Designing a Minibinder for a Mite 6-Pyruvoyl Tetrahydrobiopterin Synthase

The starting design is a 75-residue minibinder with three helices, and it has no well-defined position on its target, 6-pyruvoyl tetrahydrobiopterin synthase from Acari. All structures and changes in binding described here are computed, not measured.

Target sequence: MGTSTSSPLVYLTRIESFSACHRLHSIRLSEEENRELFGKCNNLNGHGHNYKVEVTVKGVVDRLTGMVMNLTDLKFIINDVLKQLDHKNIDKDVPYFAEKQLVSSAENIAVFIFEKMSEKLSHCVSLHSIKLYETDKNVVEYRGKFQ

Starting binder sequence: VNLNYSLRDVKRMKILFEEDDDLSYPYVKFVFKNFKKLLKYKDDDEEYKEIKKLMKEIIKLAKKMLKKYEKKMKQ

Backbone model:
């Protein structure tokens, strides 16, 4: 008979915030195409958001500690990633975007956060998702999948 | 060989791979590559025998998941 030694699989979410500015602009489009596509978000001087990030990890509870992972460690890792964005111009100050000339859409920012978190997390847990709130109403979710 | 994983850690990871069908591609790929690398060190030290056994099982589970991802990529 199976033992009652199985530990539950638990999802753990921590919420943090950062502020950054950016411009929605694609080097692969004309000036007119950029203005038409991005509208006011294409303004040359840029604009800013107070972002909220929900980071969800999942793992089996450690029976000795009662935890999926230490929340203080999770907080530190998240803040270490977000400091790369916080109080920055994402297009100019963040190499991932500046060097690739990648459009700093909420989608691409969520992918960036997922990738940097994945590099830092303990392998005993899996990163489940990043939810990035650009505003109260504009939310992007990325689960580390590609097509 | 220094495996850098406790028996407890690898047991938890095995359960995670067995019970979760929605693990991300980067995570599965990293674990697969890292565990294969660690197992190339053929020190049959008895202290690490069970850890190595569990790592081999996790590699098999990860391989199945990676094949699923690769199939989608061919479309």
């Amino acid at each position: 008979m199976g033992t009652s030694t199985s530990s539950p699989l638990v999802y753990l979410t921590r919420i943090e915030s950062f502020s950054a500015c950016h411009r929605l602009h694609s080097i692969r489009l004309s000036e007119e195409e950029n203005r038409e596509l991005f509208g006011k978000c294409n303004n040359l001087n840029g604009h800013g958001h107070n972002y909220k990030v929900e980071v969800t990890v999942k793992g089996v509870v450690d029976r000795l500690t009662g935890m999926v992972m230490n929340l203080t460690d999770l907080k530190f890792i998240i803040n270490d990633v977000l400091k790369q964005l916080d109080h920055k111009n994402i297009d100019k100050d963040v190499p991932y975007f500046a060097e690739k000339q990648l459009v700093s859409s909420a989608e691409n920012i969520a992918v960036f956060i997922f990738e940097k978190m994945s590099e830092k997390l303990s392998h005993c847990v899996s990163l489940h998702s990043i939810k990035l709130y650009e505003t109260d109403k504009n939310v992007v979710e990325y689960r580390g999948k590609f097509q | 060989v220094n495996l850098n994983y406790s028996l407890r850690d690898v047991k938890r990871m095995k359960i995670l791979f067995e019970e979760d069908d929605d693990l991300s591609y980067p995570y599965v790929k990293f674990v697969f590559k890292n565990f294969k690398k660690l197992l190339k060190y053929k020190d049959d030290d008895e202290e690490y025998k069970e850890i190595k056994k569990l790592m081999k099982e996790i590699i098999k589970l990860a391989k199945k998941m990676l094949k699923k991802y690769e199939k989608k990529m061919k479309q």

Every edit is to the binder. Each candidate is built from, and compared with, the current lead, which at first is the starting design.

Candidate 1. The edits are Arg12 to Tyr in helix 1 and Met73 to Tyr in helix 3, neither with a known partner on the target. Should the binder carry both, its affinity is predicted to fall. No settled pose emerges, so contacts cannot explain the loss.

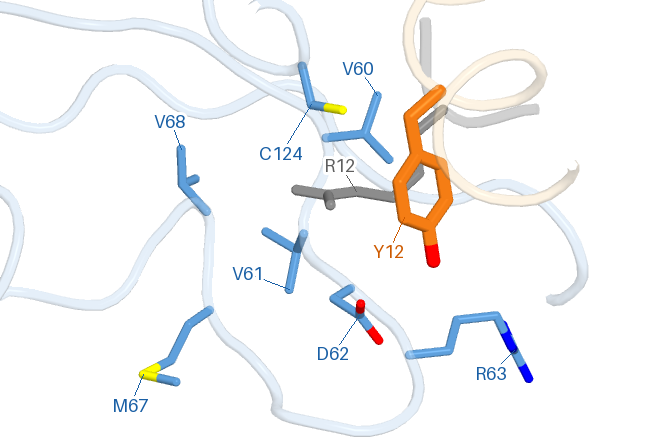
Arg12 to Tyr near target Val60, Asp62 and Val68, with the old side chain gray, the new one orange and the target's residues blue. The close-ups each come from a single predicted structure, whose polar contacts are dashed; the text goes by what most predictions agree on, which may be fewer bonds.

Candidate 2. Arg8 to Tyr in helix 1 accompanies Phe30 to Tyr in helix 2, removing a charge and adding hydroxyl groups. With these edits, the binder's modelled hold loosens. Its placement remains uncertain, and so does the cause.

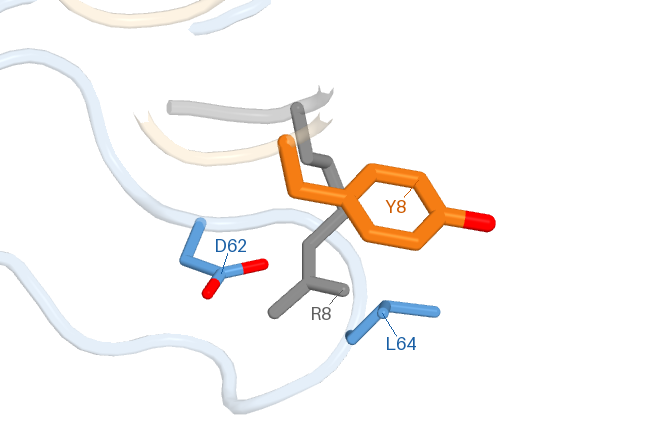
Arg8 to Tyr, with target Asp62 and Leu64.

Candidate 3. Lys72 to Thr and Met73 to Ile put β-branched side chains into helix 3. The pair leaves the computed stability of the complex about unchanged, and the binder still lacks a definite position.

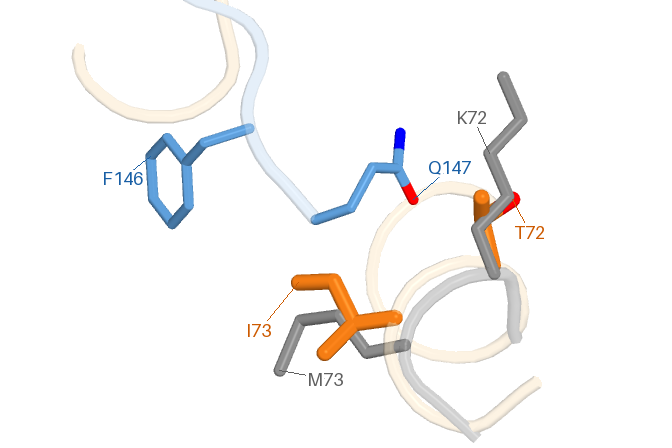
Met73 to Ile and Lys72 to Thr, with target Phe146 and Gln147.

Candidate 4. Ile15 to Leu reshapes a side chain in helix 1, and Tyr25 to Phe removes a hydroxyl from helix 2. The predicted interface is about as good as the current lead's. These conservative edits establish no reliable contacts.

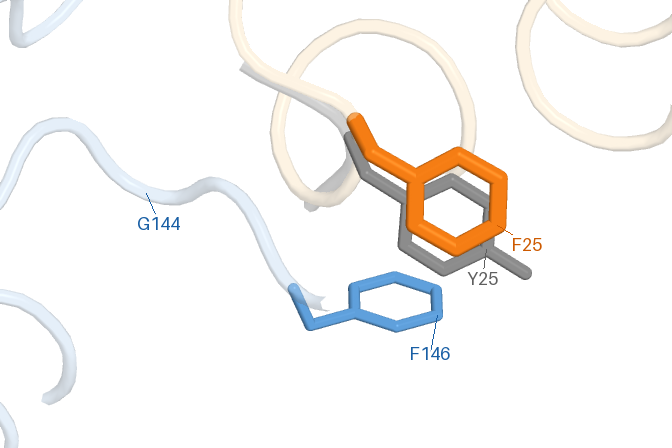
Tyr25 to Phe, with target Gly144 and Phe146.

Candidate 5. Leu16 to Tyr in helix 1 comes with Met73 to Pro in helix 3. This candidate is expected to bind more weakly. Proline can disrupt a helix, but without a dependable pose neither edit can be blamed.

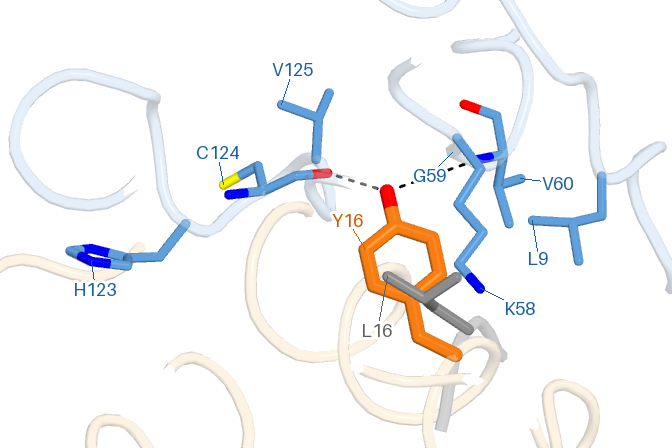
Leu16 to Tyr, with target Leu9, Val60 and Cys124.

Candidate 6. Ile15 to Lys adds charge to helix 1, while Asp22 to Glu lengthens an acidic loop residue. The result is a predicted binder comparable to the current lead, again without a clear docking site.

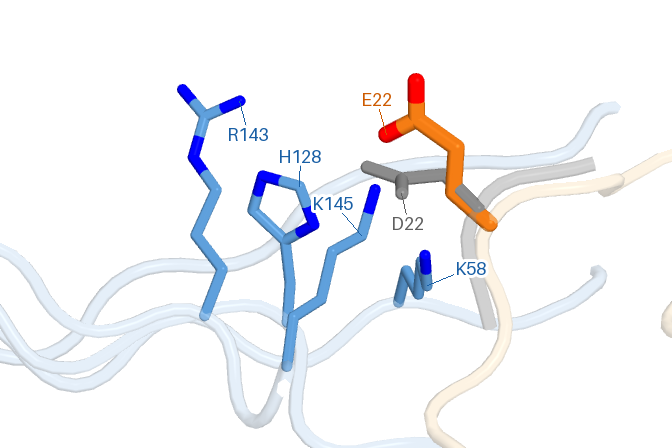
Asp22 to Glu, with target Lys58, Arg143 and Lys145.

Candidate 7. Ile15 to Glu is paired with Pro26 to Ser in helix 2. With both in place, predicted affinity holds steady and the pose stays unresolved. None of the candidates edited so far displaces the starting design.

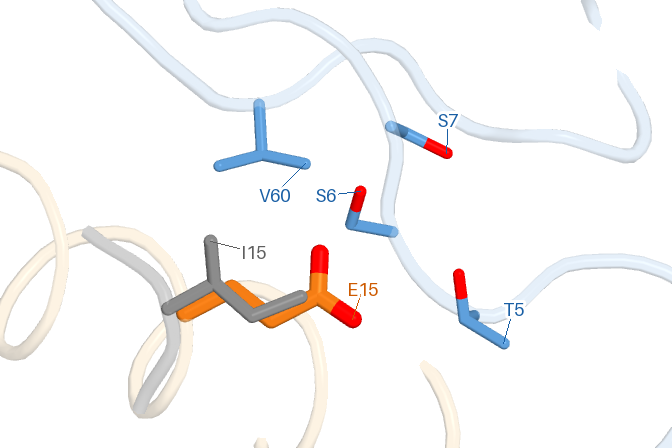
Ile15 to Glu, with target Ser7 and Val60.

Candidate 8. Glu19 to Leu in helix 1 is combined with Pro26 to Ser, both at positions without established contacts. The modelled hold tightens, and this becomes the current lead. A pose now appears, in which Leu19 rests against target Leu9 and Ser26 has no lasting partner. Replacing a charge with a hydrocarbon plausibly suits that nonpolar strand residue, although Ser26 may contribute indirectly.

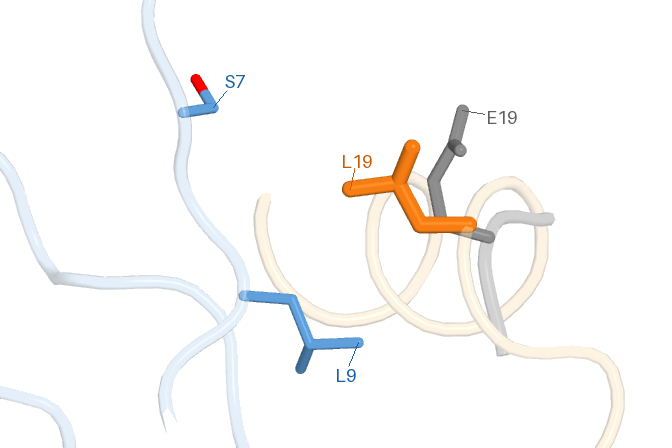
Glu19 to Leu, with target Ser7 and Leu9.

Candidate 9. The edits are Phe30 to Lys, Met55 to Arg and Ile59 to Val. Phe30 lies against target His123, while the other two, in helix 3, make no regular target contact. Together they are predicted to stabilize the complex, and all are carried forward. Lys30 still touches His123 and hydrogen-bonds to the backbone of target Ser118, whereas Arg55 and Val59 remain unengaged. Binder Leu3 also packs on His123, and binder Tyr5 hydrogen-bonds to its ring and backbone. Lysine probably suits this site because its stem can pack while its amine reaches a carbonyl, but its share of the gain is not isolated.

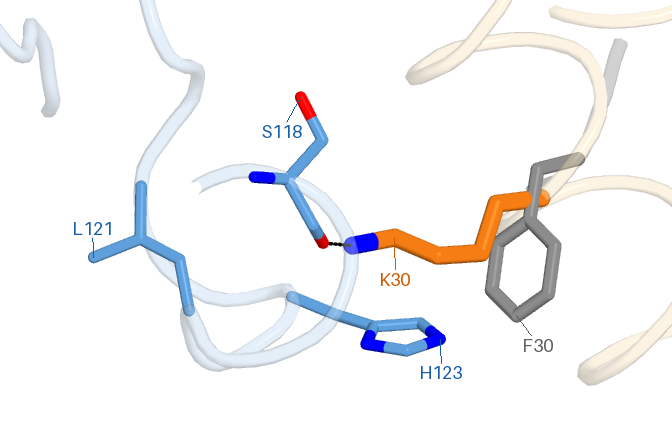
Phe30 to Lys, with target Ser118, Leu121 and His123.

Candidate 10. Arg8 to Lys accompanies Leu19 to Phe. Arg8 packs against target Asp62 and Leu64, forming a salt bridge with the aspartate, and Leu19 touches target Leu9. The computed interface is worse than the current lead's. Lys8 preserves the arginine's contacts, but Phe19 loses Leu9, suggesting that a rigid ring fits here less well than leucine.

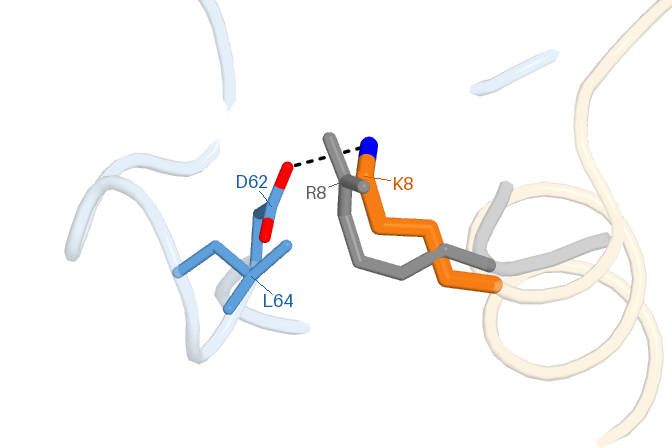
Arg8 to Lys, with target Asp62 and Leu64.

Candidate 11. The edits are Leu3 to Asn, Asp9 to Ile and Ser24 to Phe. Leu3 contacts target His123, Asp9 touches target Cys124 close to the like-charged Asp62, and Ser24, in a loop, grazes target Phe114, Ser126, Leu127, Arg143 and Gly144. This candidate is predicted to bind far more weakly, and no reliable pose survives. Phenylalanine may crowd a space that accommodates serine, though either of the other edits could be responsible.

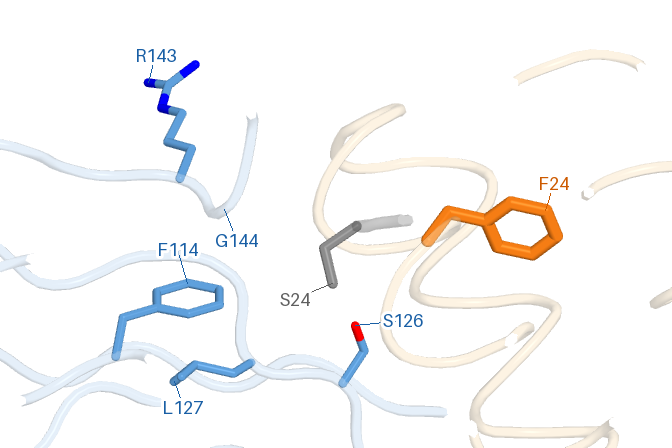
Ser24 to Phe, laid onto the earlier design's pose, with target Phe114, Leu127 and Arg143.

Candidate 12. Met13 to Val in helix 1 joins Asn34 to Asp in helix 2. Met13 touches target His123 and Cys124, and Asn34 hydrogen-bonds to His123. The result is a stronger predicted binder and the new current lead. Val13 retains only Cys124, while Asp34 keeps the hydrogen bond and now packs against His123, as does binder Phe35. A carboxylate is a good acceptor for histidine, and the shorter valine may let helix 2 close in.

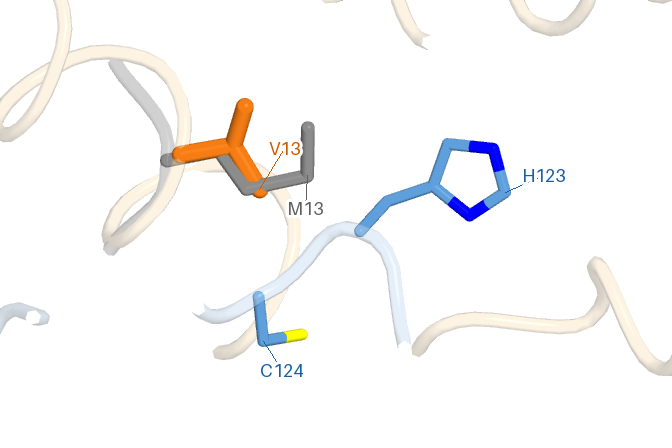
Met13 to Val, with target His123 and Cys124.

Candidate 13. The edits are Ser26 to Thr and Tyr69 to Leu. By now Ser26 hydrogen-bonds to target Ser118, and Tyr69, in helix 3, brushes target Lys145. Should the binder carry both, its affinity is expected to rise, so both are kept. Thr26 only skims target Ser118 and Phe146, and Leu69 has no persistent contact. Binder Ile15 gains target Ser7, while binder Ser24 loses target Phe114. These contacts do not readily explain the improvement.

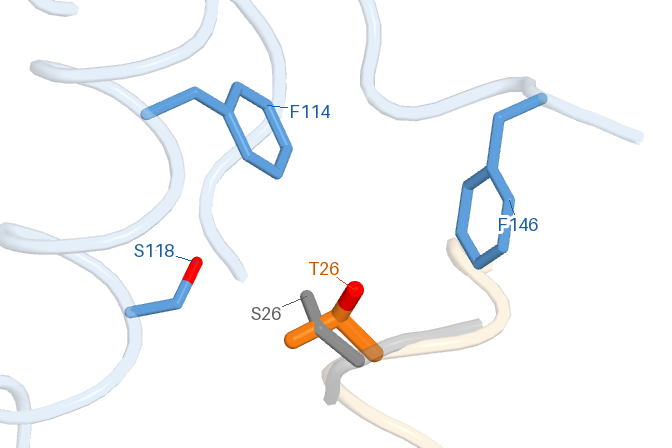
Ser26 to Thr, with target Phe114, Ser118 and Phe146.

Candidate 14. Arg8 to Lys and Asp9 to Ile alter the neighbors that face target Asp62, one forming a salt bridge and the other bringing a like charge. With these edits, the modelled hold loosens greatly. Lys8 keeps target Leu64 but loses Asp62, and Ile9 still touches target Cys124. Binder Leu3 and Tyr5 lose contacts with target Ser122 and His123, despite new packing by binder Arg12, Val13 and Asp20. Since Lys8 kept the bridge in candidate 10, and Ile9 also appears in the much weaker candidate 11, isoleucine is the likelier cause.

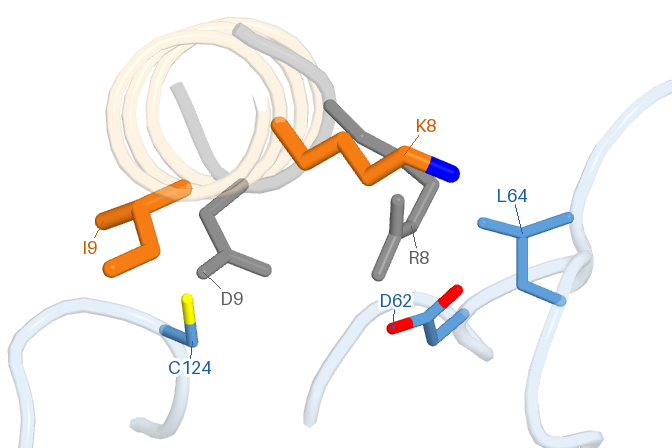
Arg8 to Lys and Asp9 to Ile, with target Asp62, Leu64 and Cys124.

Candidate 15. Thr26 to Arg and Phe35 to Lys place positive charges in helix 2, where Thr26 lightly touches target Ser118 and Phe146, and Phe35 leans on target His123. The pair is predicted to destabilize the complex severely, and the pose becomes uncertain. Arginine may be too large for its site, and lysine gives up aromatic packing, but the effects cannot be separated.

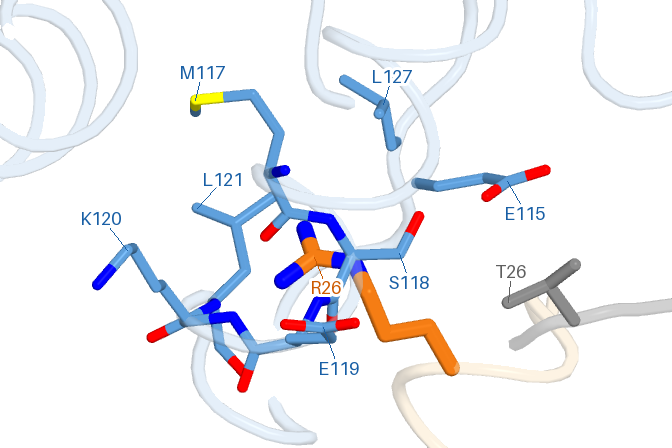
Thr26 to Arg, laid onto the earlier design's pose, with target Glu115, Ser118 and Glu119.

Candidate 16. Arg8 to Glu comes with Arg12 to Lys. Arg8 pairs with target Asp62, while Arg12 packs on target Val60 and Asp62 and hydrogen-bonds to the backbones of Val60 and Val68. The predicted interface is poorer than the current lead's. Glu8 makes only glancing contact with target Asp62 and Arg63. Lys12 keeps the packing and forms a salt bridge to Asp62, but loses the backbone bonds, and binder Asp20 gains packing on target Lys58. Charge reversal and the loss of arginine's branched hydrogen-bonding group probably outweigh these gains.

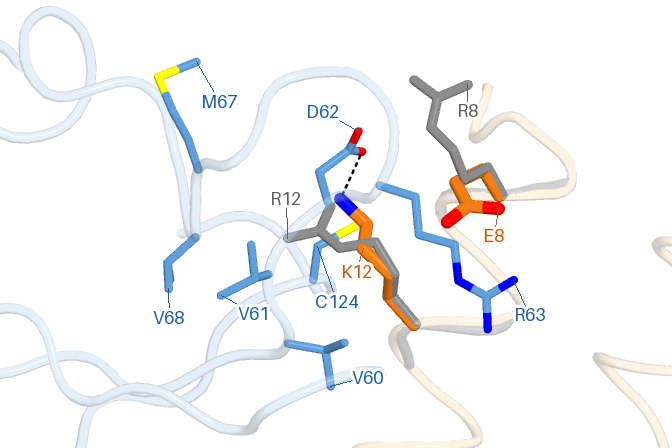
Arg12 to Lys and Arg8 to Glu, with target Val60, Asp62, Arg63 and Val68.

Candidate 17. The edits are Asp9 to Glu, Lys30 to Gln and Met73 to Leu. Asp9 touches target Cys124, Lys30 contacts target His123 and the backbones of Ser118 and Leu121, and Met73 packs on target Phe146 while its backbone bonds to Gln147. This candidate is expected to bind more weakly. Glu9 keeps Cys124 and avoids the close like charge, but Gln30 retains only Ser118, and Leu73 merely packs on Gln147. Binder Arg12, Val13 and Asp20 gain contacts, while Leu3 and Tyr27 lose packing on target His123 and Val125, respectively. The longer side chains at 30 and 73 may reach their partners better.

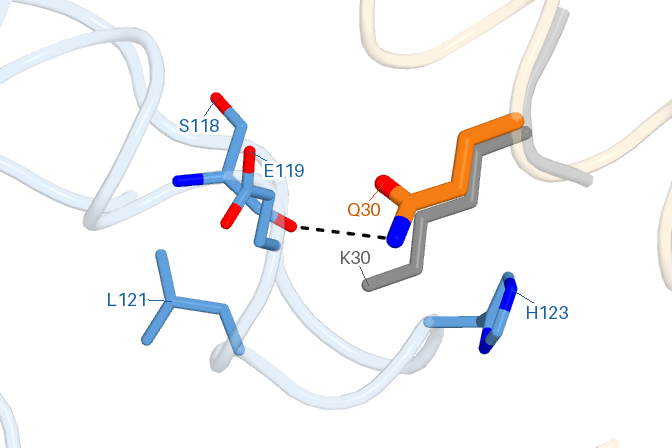
Lys30 to Gln, with target Ser118, Leu121 and His123.

Candidate 18. Leu3 to His, Tyr5 to His and Phe35 to His replace residues packed around target His123, with Tyr5 also hydrogen-bonding to it and touching Ser122 and Cys124. The result is a weaker predicted binder. His35 hydrogen-bonds to His123, but His3 and His5 disengage. Binder Lys30 and Val31 also lose His123, although Val13 gains it, and Lys30 loses its bond to target Ser118. Polar imidazoles apparently enclose this histidine less well than the original side chains.

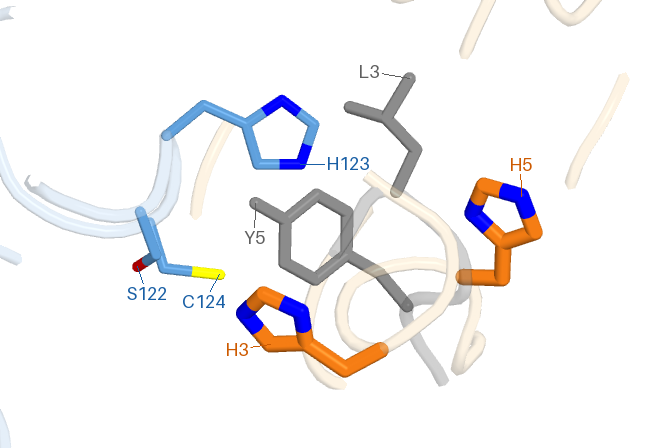
Tyr5 to His and Leu3 to His, with target Ser122, His123 and Cys124.

The best design overall is candidate 13, which has a confidently modelled interface and is predicted to bind far better than the start. It carries Met13 to Val, Glu19 to Leu, Pro26 to Thr, Phe30 to Lys, Asn34 to Asp, Met55 to Arg, Ile59 to Val and Tyr69 to Leu.

Final binder sequence: VNLNYSLRDVKRVKILFELDDDLSYTYVKKVFKDFKKLLKYKDDDEEYKEIKKLRKEIVKLAKKMLKKLEKKMKQ

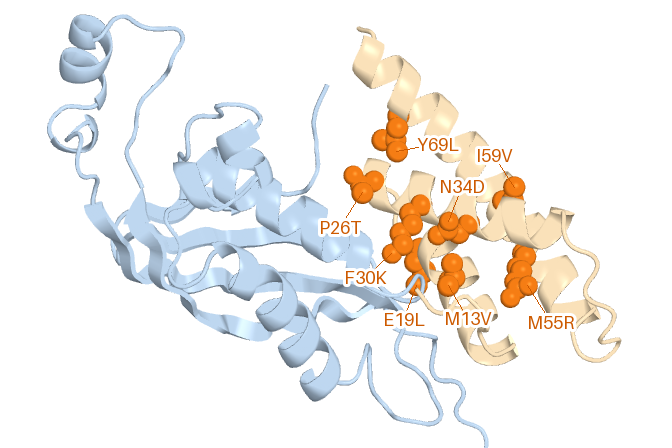
The whole final complex, with the target pale blue, the binder pale orange and the side chains that differ from the start as orange spheres.

The predictions favor a binder that surrounds target His123, using nonpolar packing from Leu3, Val31 and Phe35 and hydrogen bonds from Tyr5, Tyr27 and Asp34. Beside it, the long donor Lys30 reaches the target backbone at Ser118 and Leu121, and the compact Val13 meets target Cys124. They also favor arginines at binder positions 8 and 12, the first pairing with target Asp62 and the second bonding to the backbone of Val60 and Val68.

At the edges, the favored design sets aliphatic Ile15 and Leu16 against target Val60 and Leu9, acidic Asp20 and Asp22 against target Lys58 and Lys145, and Tyr25 and Met73 against target Phe146. Leu19 arrives with the first defined pose, although it is not among the final interface's main contacts.

Because the edits came in groups, the cautions are tentative. The predictions disfavor bulky side chains at binder positions 19, 24 and 26, an acid at 8, shorter side chains at 12 and 30, and polar replacements for the residues packed around target His123. They also disfavor isoleucine at 9, even though it removes an apparent charge conflict with target Asp62.